A phenylalanine on a β-strand, close to a glycine-rich turn and a pair of glutamates, marked the site addressed on a winged helix family transcriptional regulator from Clostridia. The binder was an antibody Fv. Structures and effects on binding alike came from computational prediction, and none was measured.

Target (possibly a single domain of the protein): MRLYVYKLVTTFLYNGVKEVNIVAENKVELGGVLVDFSARRVFVGGEEIRLMPQEFNLLMVLIKYHDCALSREKLLQLAWGYTYAGDTRTVDVHIQKLRQKLGLEKTIQTVFKLGYRLNADI

Starting design: VH: EVQLVESGGGLIQPGGSLRLSCAASGLTLSKYAMSWVRQAPGKGLEWVSVLYVIGGASYAGSVKGRFTISRDNSKNTLYLQMNSLRAEDTAVYYCARSSGYGQLDVWGQGTTVTVSS VL: DIQMTQSPSSLSASVGDRVTITCRASQSIGKDLNWYQQKPGKAPKLLIYAASSLHSGVPSRFSGSGSGTDFTLTISSLQPEDFATYYCQQVYDSSSKTFGPGTKVDIK

Co-folded model of the target and the binder:
Amino acid sequence: MRLYVYKLVTTFLYNGVKEVNIVAENKVELGGVLVDFSARRVFVGGEEIRLMPQEFNLLMVLIKYHDCALSREKLLQLAWGYTYAGDTRTVDVHIQKLRQKLGLEKTIQTVFKLGYRLNADI
Amino acid sequence: EVQLVESGGGLIQPGGSLRLSCAASGLTLSKYAMSWVRQAPGKGLEWVSVLYVIGGASYAGSVKGRFTISRDNSKNTLYLQMNSLRAEDTAVYYCARSSGYGQLDVWGQGTTVTVSS
Amino acid sequence: DIQMTQSPSSLSASVGDRVTITCRASQSIGKDLNWYQQKPGKAPKLLIYAASSLHSGVPSRFSGSGSGTDFTLTISSLQPEDFATYYCQQVYDSSSKTFGPGTKVDIK
């Protein structure tokens, strides 16, 4: 079980937003789960699983910060946006859906009273 | 070393039933969407059914209601229960593993089903 | 269901020829298109997945291209072992993963 190397490069300028999209390796594999970042598609054992946009965004954050425990507040900011004022329990609901839809119950770990961590080695 | 082996084909009369088996070695079936694909004599490939990883199945319209795909994880074996067989079900039946983007990258050798009076 | 067609239905070619086979879907399927090779009496073998990705162990003379509705399998220099029937398959609709009717490549 391996996490393939990927990279995404985005450049912003302060006096305006300038987005420079550089083609990079845009996929990762996690224990039989293939995530294609550019297409925003996810496959489990060759079967495409449809994720809601926020489910996919949360998954991307967990992958980007793999092996790091992230608080619900931090996950909310990173996946929903820094100005989002919603309930942190939204993170719990989406984590549950990711685990169930993708079979990642062991991979996406609850860190007691803190938040969640994606373990790239499982 | 990855291998799929079909069995259970044979000669059966119209209206009869057969159960096909697909034994896997070198792979864990429950980690992959698994398909049955058939080929009538002298004809092309026809997708028959898929069993999804996260549960559920889909069937070609021509077999829906008559065929049931299933697996037994303890035996690492896929099944196709075929009921109410018709002459047009005569074919070689292959099992195949989906991986990656849904490509069928491992195939069995096939088992022959002949439905004839 | 998404209908798949292939052209030509058959062709005759000589060793060394460049062979082009087309596959057309009845609606856009993105790049969710696979190519298989089948020889008489044998199970099919995967050649190309995701329209253009070469499966492990497949010779580099095979290539795939296209997206949307029109797809092409090309054999740059036909070899004796390439005489077979070639099938495309769409996997865009996970509930009905239809194959094309096949293209038979015969020795001239």
């Amino acid at each position: 079980m391996r996490l393939y190397v990927y990279k995404l490069v985005t450049t912003f300028l302060y006096n305006g937003v300038k987005e420079v999209n550089i083609v990079a390796e845009n996929k990762v594999e996690l224990g039989g789960v293939l995530v294609d970042f550019s297409a925003r598609r996810v496959f489990v054992g060759g079967e495409e699983i449809r994720l809601m946009p926020q489910e996919f965004n949360l998954l991307m954050v967990l992958i980007k910060y793999h092996d790091c425990a992230l608080s619900r507040e931090k996950l909310l900011q990173l996946a929903w946006g820094y100005t989002y004022a919603g309930d942190t329990r939204t993170v719990d609901v989406h984590i549950q859906k990711l685990r169930q839809k993708l079979g990642l119950e062991k991979t996406i770990q609850t860190v007691f009273k803190l938040g969640y961590r994606l373990n790239a080695d499982i | 070393e990855v291998q799929l082996v079909e069995s259970g084909g044979g000669l059966i009369q119209p209206g009869g039933s057969l159960r096909l088996s697909c034994a896997a070695s070198g792979l864990t079936l429950s980690k992959y969407a698994m398909s049955w694909v058939r080929q009538a004599p002298g004809k092309g490939l026809e997708w028959v059914s898929v069993l999804y990883v996260i549960g559920g199945a889909s069937y070609a319209g021509s077999v829906k209601g008559r065929f049931t795909i299933s697996r037994d994880n303890s035996k690492n074996t896929l099944y196709l229960q075929m009921n109410s067989l018709r002459a047009e079900d005569t074919a070689v039946y292959y099992c195949a593993r989906s991986s990656g983007y849904g490509q069928l990258d491992v195939w069995g050798q096939g088992t022959t089903v002949t439905v004839s009076s | 269901d998404i209908q798949m067609t292939q052209s030509p239905s058959s062709l005759s070619a000589s060793v060394g020829d460049r062979v082009t086979i087309t596959c057309r879907a009845s609606q856009s399927i993105g790049k969710d298109l696979n190519w298989y090779q089948q020889k008489p009496g044998k199970a099919p073998k995967l050649l190309i997945y995701a329209a253009s990705s070469l499966h492990s162990g497949v010779p580099s003379r095979f290539s795939g291209s296209g997206s949307g509705t029109d797809f092409t399998l090309t054999i740059s220099s036909l070899q004796p072992e390439d005489f077979a029937t070639y099938y495309c398959q769409q996997v865009y609709d996970s509930s009905s993963k239809t194959f094309g009717p096949g293209t038979k490549v015969d020795i001239k």

Residues are numbered sequentially along each chain rather than by an antibody scheme. Binder residues carry the prefix VH or VL, and all others belong to the target.

In the starting model, VH Tyr101 of CDR-H3 lay against Leu34, Asp36 and Phe43. CDR-H1 met the turn at Gly45, CDR-H2 contacted Val44 and Glu47, and VL Asp32 formed a salt bridge with Arg41. Each step was made on the running best, initially this design, and compared with it.

The first step, VH Val53Pro, replaced a CDR-H2 residue that rested against Val44 and made a backbone hydrogen bond to Glu47. It was strongly disfavored by the calculation, and the Fv could not be placed reliably. Proline restricts the backbone and lacks an amide hydrogen, either of which may have disturbed this loop.

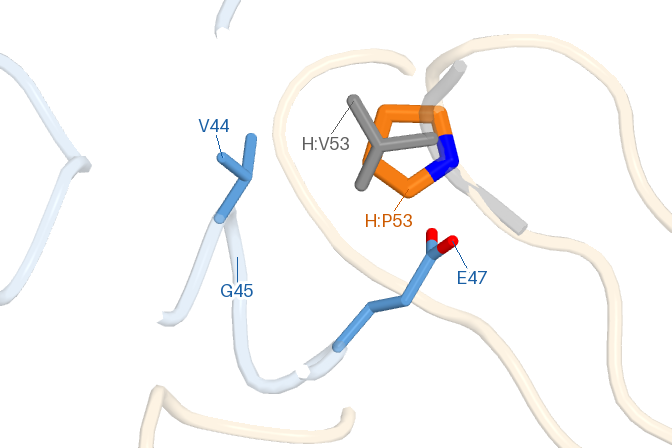
VH Val53Pro, overlaid on the earlier pose near Val44, Gly45 and Glu47, with the old side chain gray, the new one orange and target residues blue. Throughout, dashed lines are the polar contacts of just the one model drawn; only those that persist from model to model count as bonds in the text.

Step 2 combined VH Gly100Ala and VH Gly102Ile in CDR-H3. Both glycines grazed Gly46, and VH Gly100 also approached Leu34 and Phe43. The pair came out far behind in the prediction, with no dependable binding geometry. Added side chains may have crowded the turn or strained the loop, although the replacements could not be judged separately.

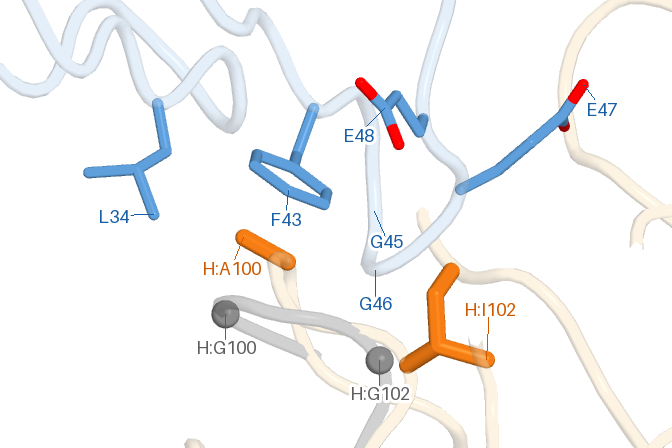
VH Gly100Ala and VH Gly102Ile, overlaid on the earlier pose near Leu34, Phe43 and Gly45 to Glu48.

In step 3, VH Tyr32Thr removed a CDR-H1 ring that lay against Gly45. This was computed to be highly unfavorable, and the arrangement of the complex became uncertain. So limited a contact hardly explained the size of the effect, and the ring may also have supported the binder's own loops.

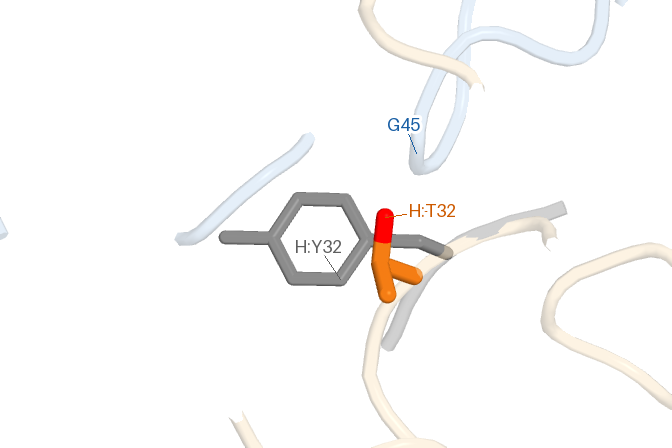
VH Tyr32Thr, overlaid on the earlier pose beside Gly45.

Step 4 introduced VH Tyr101Ser, where the tyrosine covered Leu34, Asp36 and Phe43 and hydrogen-bonded to Asp36. The calculation disfavored it heavily and gave no trustworthy placement. Serine kept a hydroxyl, but probably had neither the reach to bring it to Asp36 nor the surface to cover the hydrophobic residues.

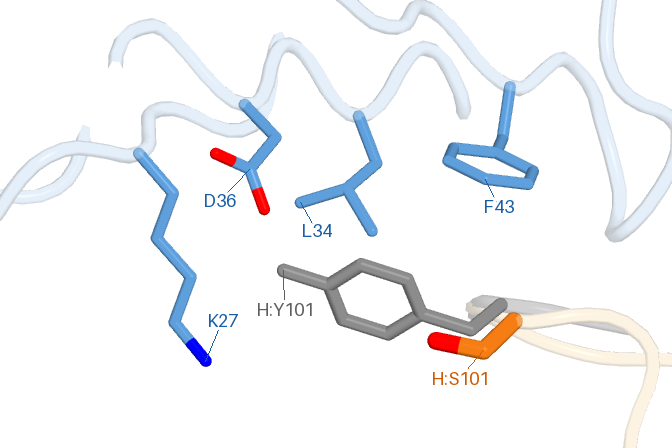
VH Tyr101Ser, overlaid on the earlier pose near Lys27, Leu34, Asp36 and Phe43.

With VH Val53Arg, step 5 returned to the valine that touched Val44 and bonded through its backbone to Glu47. The variant came out behind in the prediction, and its position on the target was unresolved. A long, charged side chain was probably a poor match for the nonpolar contact at Val44.

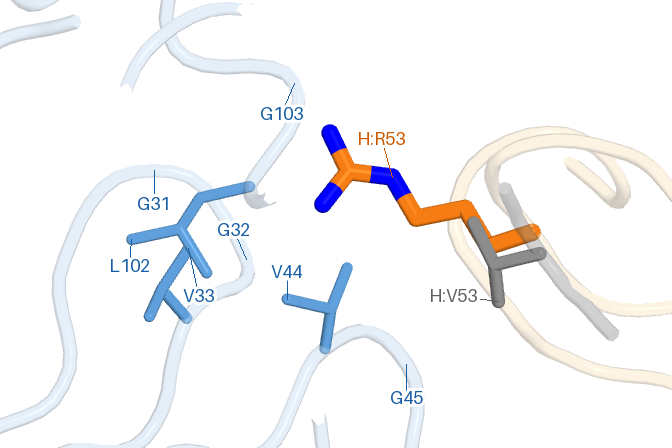
VH Val53Arg, shown with Gly31 to Val33, Val44, Gly45, Leu102 and Gly103.

Step 6 paired VH Ile54Tyr with VL Asp32Ile. The isoleucine had only brushed Glu47, Ile49 and Lys101, while the aspartate was salt-bridged to Arg41. Together they were computed to be very unfavorable, and no reliable complex emerged. The bulk of the new ring, the loss of the charge pair, or both could have been responsible.

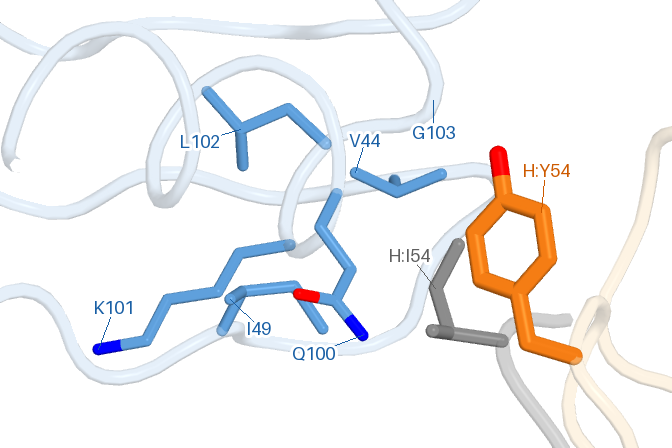
VH Ile54Tyr, overlaid on the earlier pose near Val44, Ile49 and Gln100 to Gly103.

In step 7, VH Ala33Leu accompanied VH Tyr52Phe. The alanine shared a main-chain hydrogen bond with Gly45, and the tyrosine leaned on Glu47. This variant fell far behind in the prediction and could not be positioned with confidence. Leucine may have been too large for such a close backbone approach, but removal of the tyrosine hydroxyl could also have contributed.

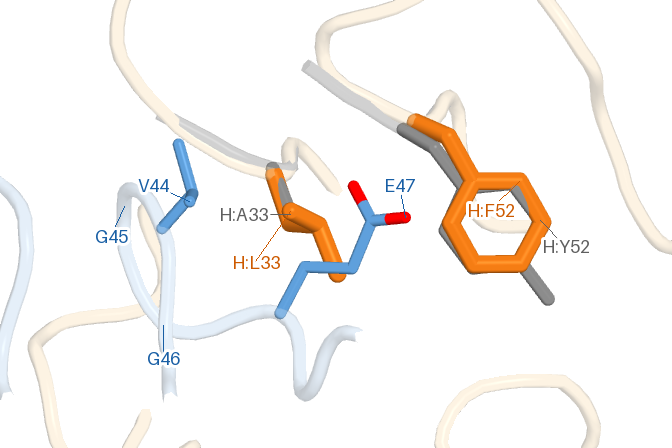
VH Ala33Leu and VH Tyr52Phe, overlaid on the earlier pose along Val44 to Glu47.

Step 8, VH Val53Ser, again replaced the valine in contact with Val44 and Glu47. It was strongly disfavored by the calculation, which left the binding mode in doubt. A polar hydroxyl may have been ill suited to the surface of Val44. The starting design remained the running best.

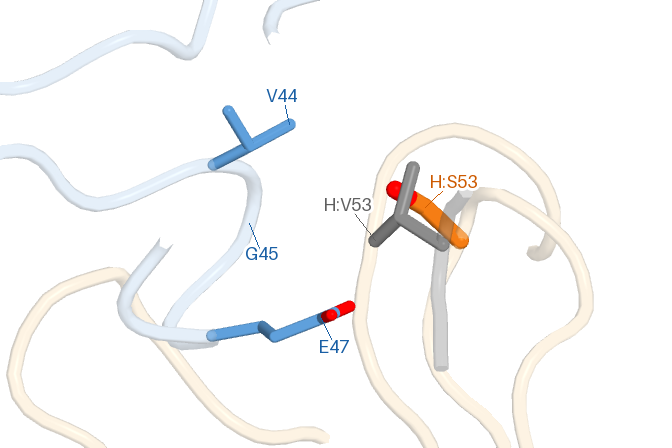
VH Val53Ser, overlaid on the earlier pose near Val44, Gly45 and Glu47.

In step 9, VH Gly55Gln added a side chain at a CDR-H2 position that had no persistent contact with the target. The replacement was computed to be favorable and entered the running best. The glutamine lay against Glu47, hydrogen-bonded to it through both side chain and backbone, and also bonded to the backbone of Glu48. Next to it, VH Ile54 settled onto Val44 and Ile49 and gained a backbone hydrogen bond to Glu47, while VH Tyr32 left Gly45. A neutral amide able to reach exposed polar groups appeared to have seated CDR-H2 more closely along this edge.

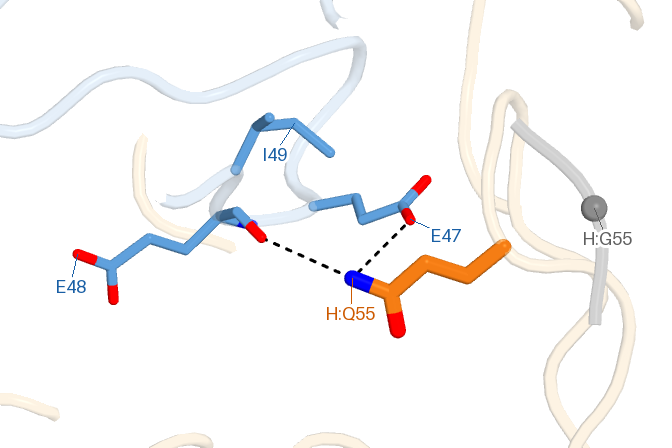
VH Gly55Gln, shown with Glu47, Glu48 and Ile49.

Step 10 combined VH Tyr52Arg, at the ring resting on Glu47, with VH Ser99Phe, at a CDR-H3 serine that skimmed Gly45 and Gly46. The pair came out ahead in the prediction, and both replacements were carried forward. The arginine still lay against Glu47, without a salt bridge, and the phenylalanine made only glancing contact with Glu29 and Gly46. VH Gly102 gained a main-chain hydrogen bond with Gly46, VH Ala33 met Glu47, and VH Gln55 reached Ile49, whereas the backbone bonds from VH Val53, VH Ile54 and VH Gln55 to Glu47 were lost. A positive charge near the glutamates or a reseating of CDR-H3 could have helped, but neither replacement was tested alone.

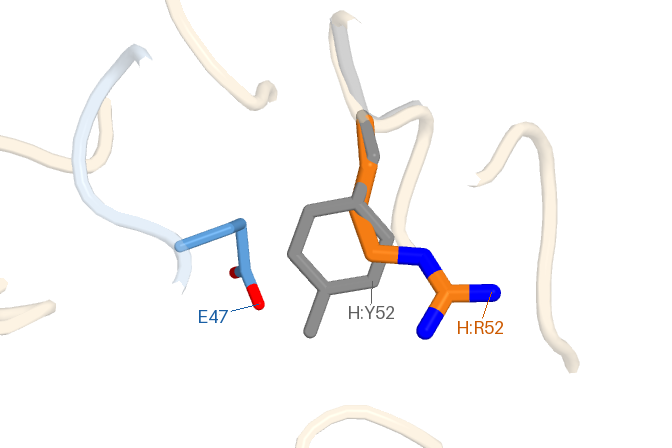
VH Tyr52Arg, shown with Glu47.

Step 11 made VH Gly102Arg at the glycine now bonded, backbone to backbone, with Gly46. The calculation disfavored it by a wide margin. The arginine contacted Phe43 and formed a salt bridge with Glu48, but it also came close to the positive Arg41, and the bond to Gly46 disappeared. Consistent with step 2, this position seemed to have little tolerance for a large side chain, even one that found a charged partner.

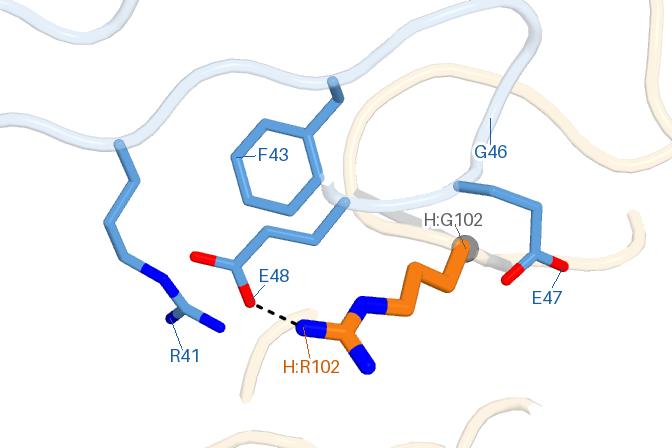
VH Gly102Arg, shown with Arg41, Phe43 and Gly46 to Glu48.

In step 12, VH Phe99Trp was joined by VL Asp32Glu. The phenylalanine lightly touched Glu29 and Gly46, and the aspartate paired with Arg41 while sitting near the negative Glu48. The combination was computed to be unfavorable. Tryptophan pressed against Glu29 and Gly32, glutamate kept both the salt bridge and the like-charge neighbor, and VH Gln55 lost contact with Ile49. Either larger side chain may have nudged the Fv away from its earlier fit.

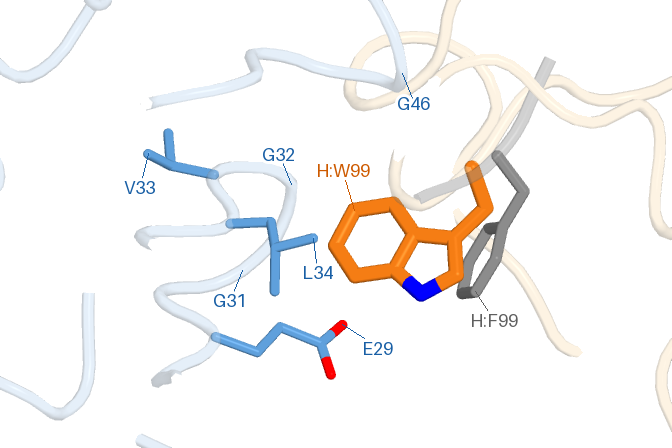
VH Phe99Trp, shown with Glu29, Gly31 to Leu34 and Gly46.

Step 13 introduced VL Asp32Leu and VL Ser94Leu, replacing the aspartate near Arg41 and Glu48 and a CDR-L3 serine that grazed Glu47. The variant came out about level in the prediction and was not kept. VL Leu32 lay on Arg41 and Phe43, VL Leu94 lay on Glu48 and Arg50, and VL Tyr92 gained contact with Arg41 and a backbone hydrogen bond to Arg50. These additions, with the removal of a like-charge pair, may have offset the loss of the salt bridge, the VH Ile54 contact with Ile49 and the VH Gly102 bond to Gly46.

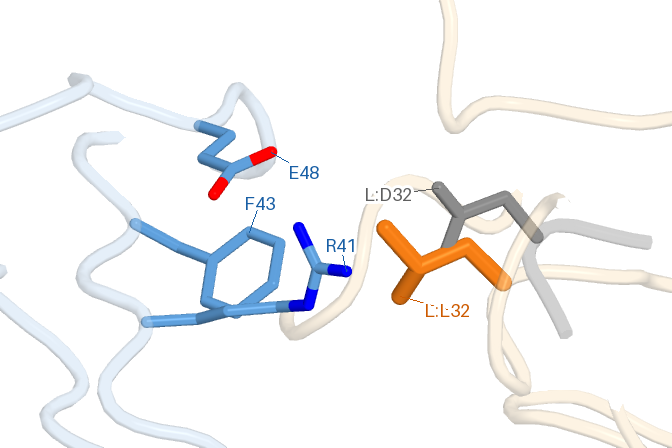
VL Asp32Leu, shown with Arg41, Phe43 and Glu48.

In step 14, VH Val53Ala shortened the residue resting on Val44, and VL Val91Thr altered a CDR-L3 position with no lasting target contact. The calculation neither favored nor disfavored the pair, so the running best stood. Alanine only just reached Val44, and threonine stayed off the target. VH Arg52 formed a salt bridge with Glu47, and VH Ile54 exchanged Ile49 for Leu102. Set beside the proline, arginine and serine variants, this suggested that VH position 53 tolerated a small nonpolar residue, although those had been tested on the starting design.

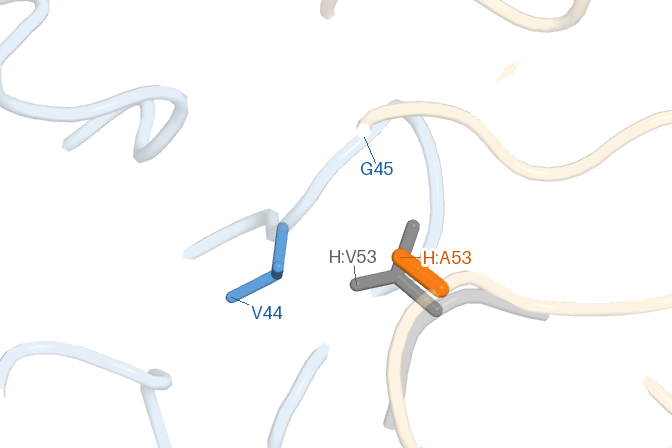
VH Val53Ala, shown with Val44 and Gly45.

Step 15 coupled VH Phe99Tyr, at the ring loosely touching Glu29 and Gly46, with VL Asp32Leu, at the salt-bridge partner of Arg41. This design came out behind in the prediction. Tyrosine made the same slight contacts as phenylalanine, leucine met only Phe43, and VL Tyr92 again made a backbone hydrogen bond to Arg50. Without the VL Leu94 of step 13, the lost salt bridge may have gone uncompensated, though a cost from the tyrosine could not be excluded.

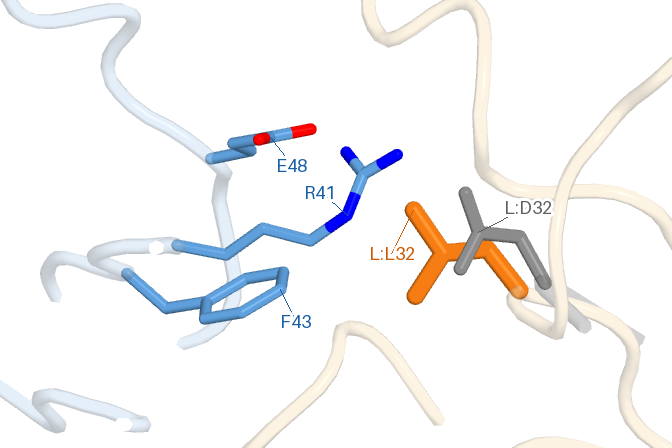
VL Asp32Leu, shown with Arg41, Phe43 and Glu48.

Step 16 brought together VH Ser98Asn and VL Lys97His. The CDR-H3 serine skirted Gly45, Gly46 and Glu47, and the CDR-L3 lysine was salt-bridged to Glu47. The calculation disfavored the result. Asparagine gained a hydrogen bond to Glu47, whereas the shorter, largely uncharged histidine scarcely reached it. A neutral hydrogen bond was plausibly a poor exchange for the charge pair, but the two effects were not separated.

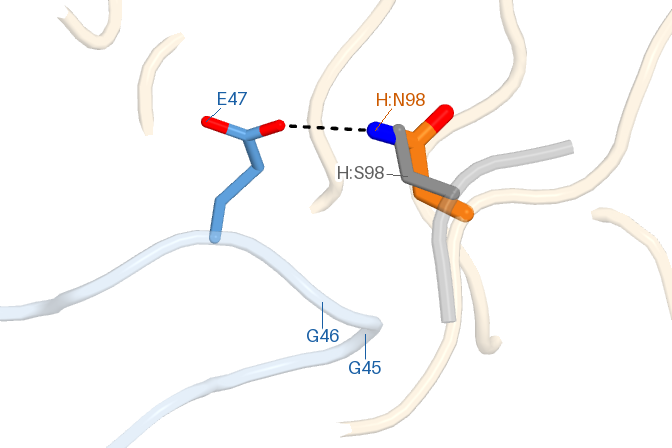
VH Ser98Asn, shown with Gly45, Gly46 and Glu47.

In step 17, VH Tyr101Asn replaced the ring that spanned Leu34, Asp36 and Phe43 and hydrogen-bonded to Asp36. It was computed to be unfavorable. Asparagine retained only the contact with Phe43, and a new hydrogen bond from VH Ser98 to Glu47 did not make up the difference. As with serine in step 4, a short polar residue apparently could not stand in for the ring and its distal hydroxyl.

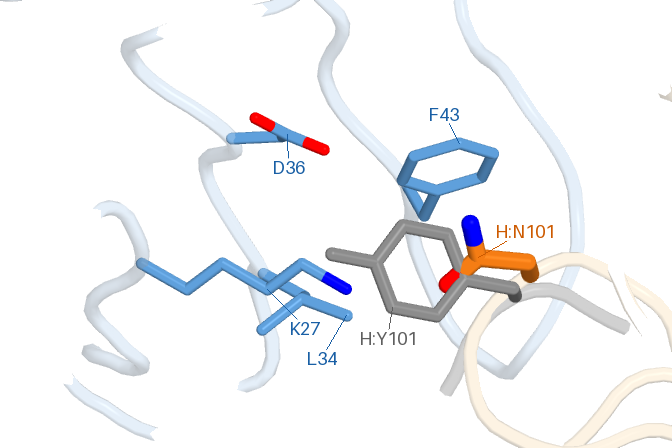
VH Tyr101Asn, shown with Lys27, Leu34, Asp36 and Phe43.

The best design overall was that of step 10, carrying VH Tyr52Arg, VH Gly55Gln and VH Ser99Phe. It came out far ahead of the starting design in the prediction, although its modelled interface was of only moderate confidence.

Final design: VH: EVQLVESGGGLIQPGGSLRLSCAASGLTLSKYAMSWVRQAPGKGLEWVSVLRVIQGASYAGSVKGRFTISRDNSKNTLYLQMNSLRAEDTAVYYCARSFGYGQLDVWGQGTTVTVSS VL: DIQMTQSPSSLSASVGDRVTITCRASQSIGKDLNWYQQKPGKAPKLLIYAASSLHSGVPSRFSGSGSGTDFTLTISSLQPEDFATYYCQQVYDSSSKTFGPGTKVDIK

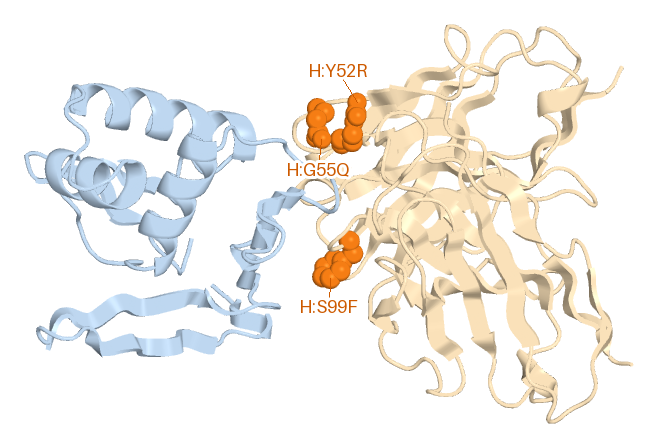
The whole final complex, with the target pale blue, the binder pale orange and side chains that differ from the start as orange spheres.

Taken together, the predictions favored a binder that covered the strand surface and approached the turn closely with its backbone. Tyrosine at VH position 101 suited Leu34, Phe43 and Asp36, and short polar substitutes were disfavored. VH Ala33 and VH Gly102 made main-chain hydrogen bonds to Gly45 and Gly46, and every variant that enlarged either residue was strongly disfavored, though only VH Gly102 was changed alone. In CDR-H2, the favored pattern was a small nonpolar residue at position 53 against Val44, isoleucine at 54 against Val44 and Ile49, and glutamine at 55 reaching the backbone of Glu48.

The favored design also matched the target's charges, placing VH Arg52 and VL Lys97 at Glu47 and VL Asp32 at Arg41. Evidence for these positions, and for VH Phe99, came only from paired replacements, and the aspartate appeared dispensable when other VL contacts were added. The predictions argued against proline, serine or arginine at VH position 53, against threonine in place of VH Tyr32 in the starting design, and against gaining a salt bridge with a bulky residue that crowded the turn and brought positive charge near Arg41.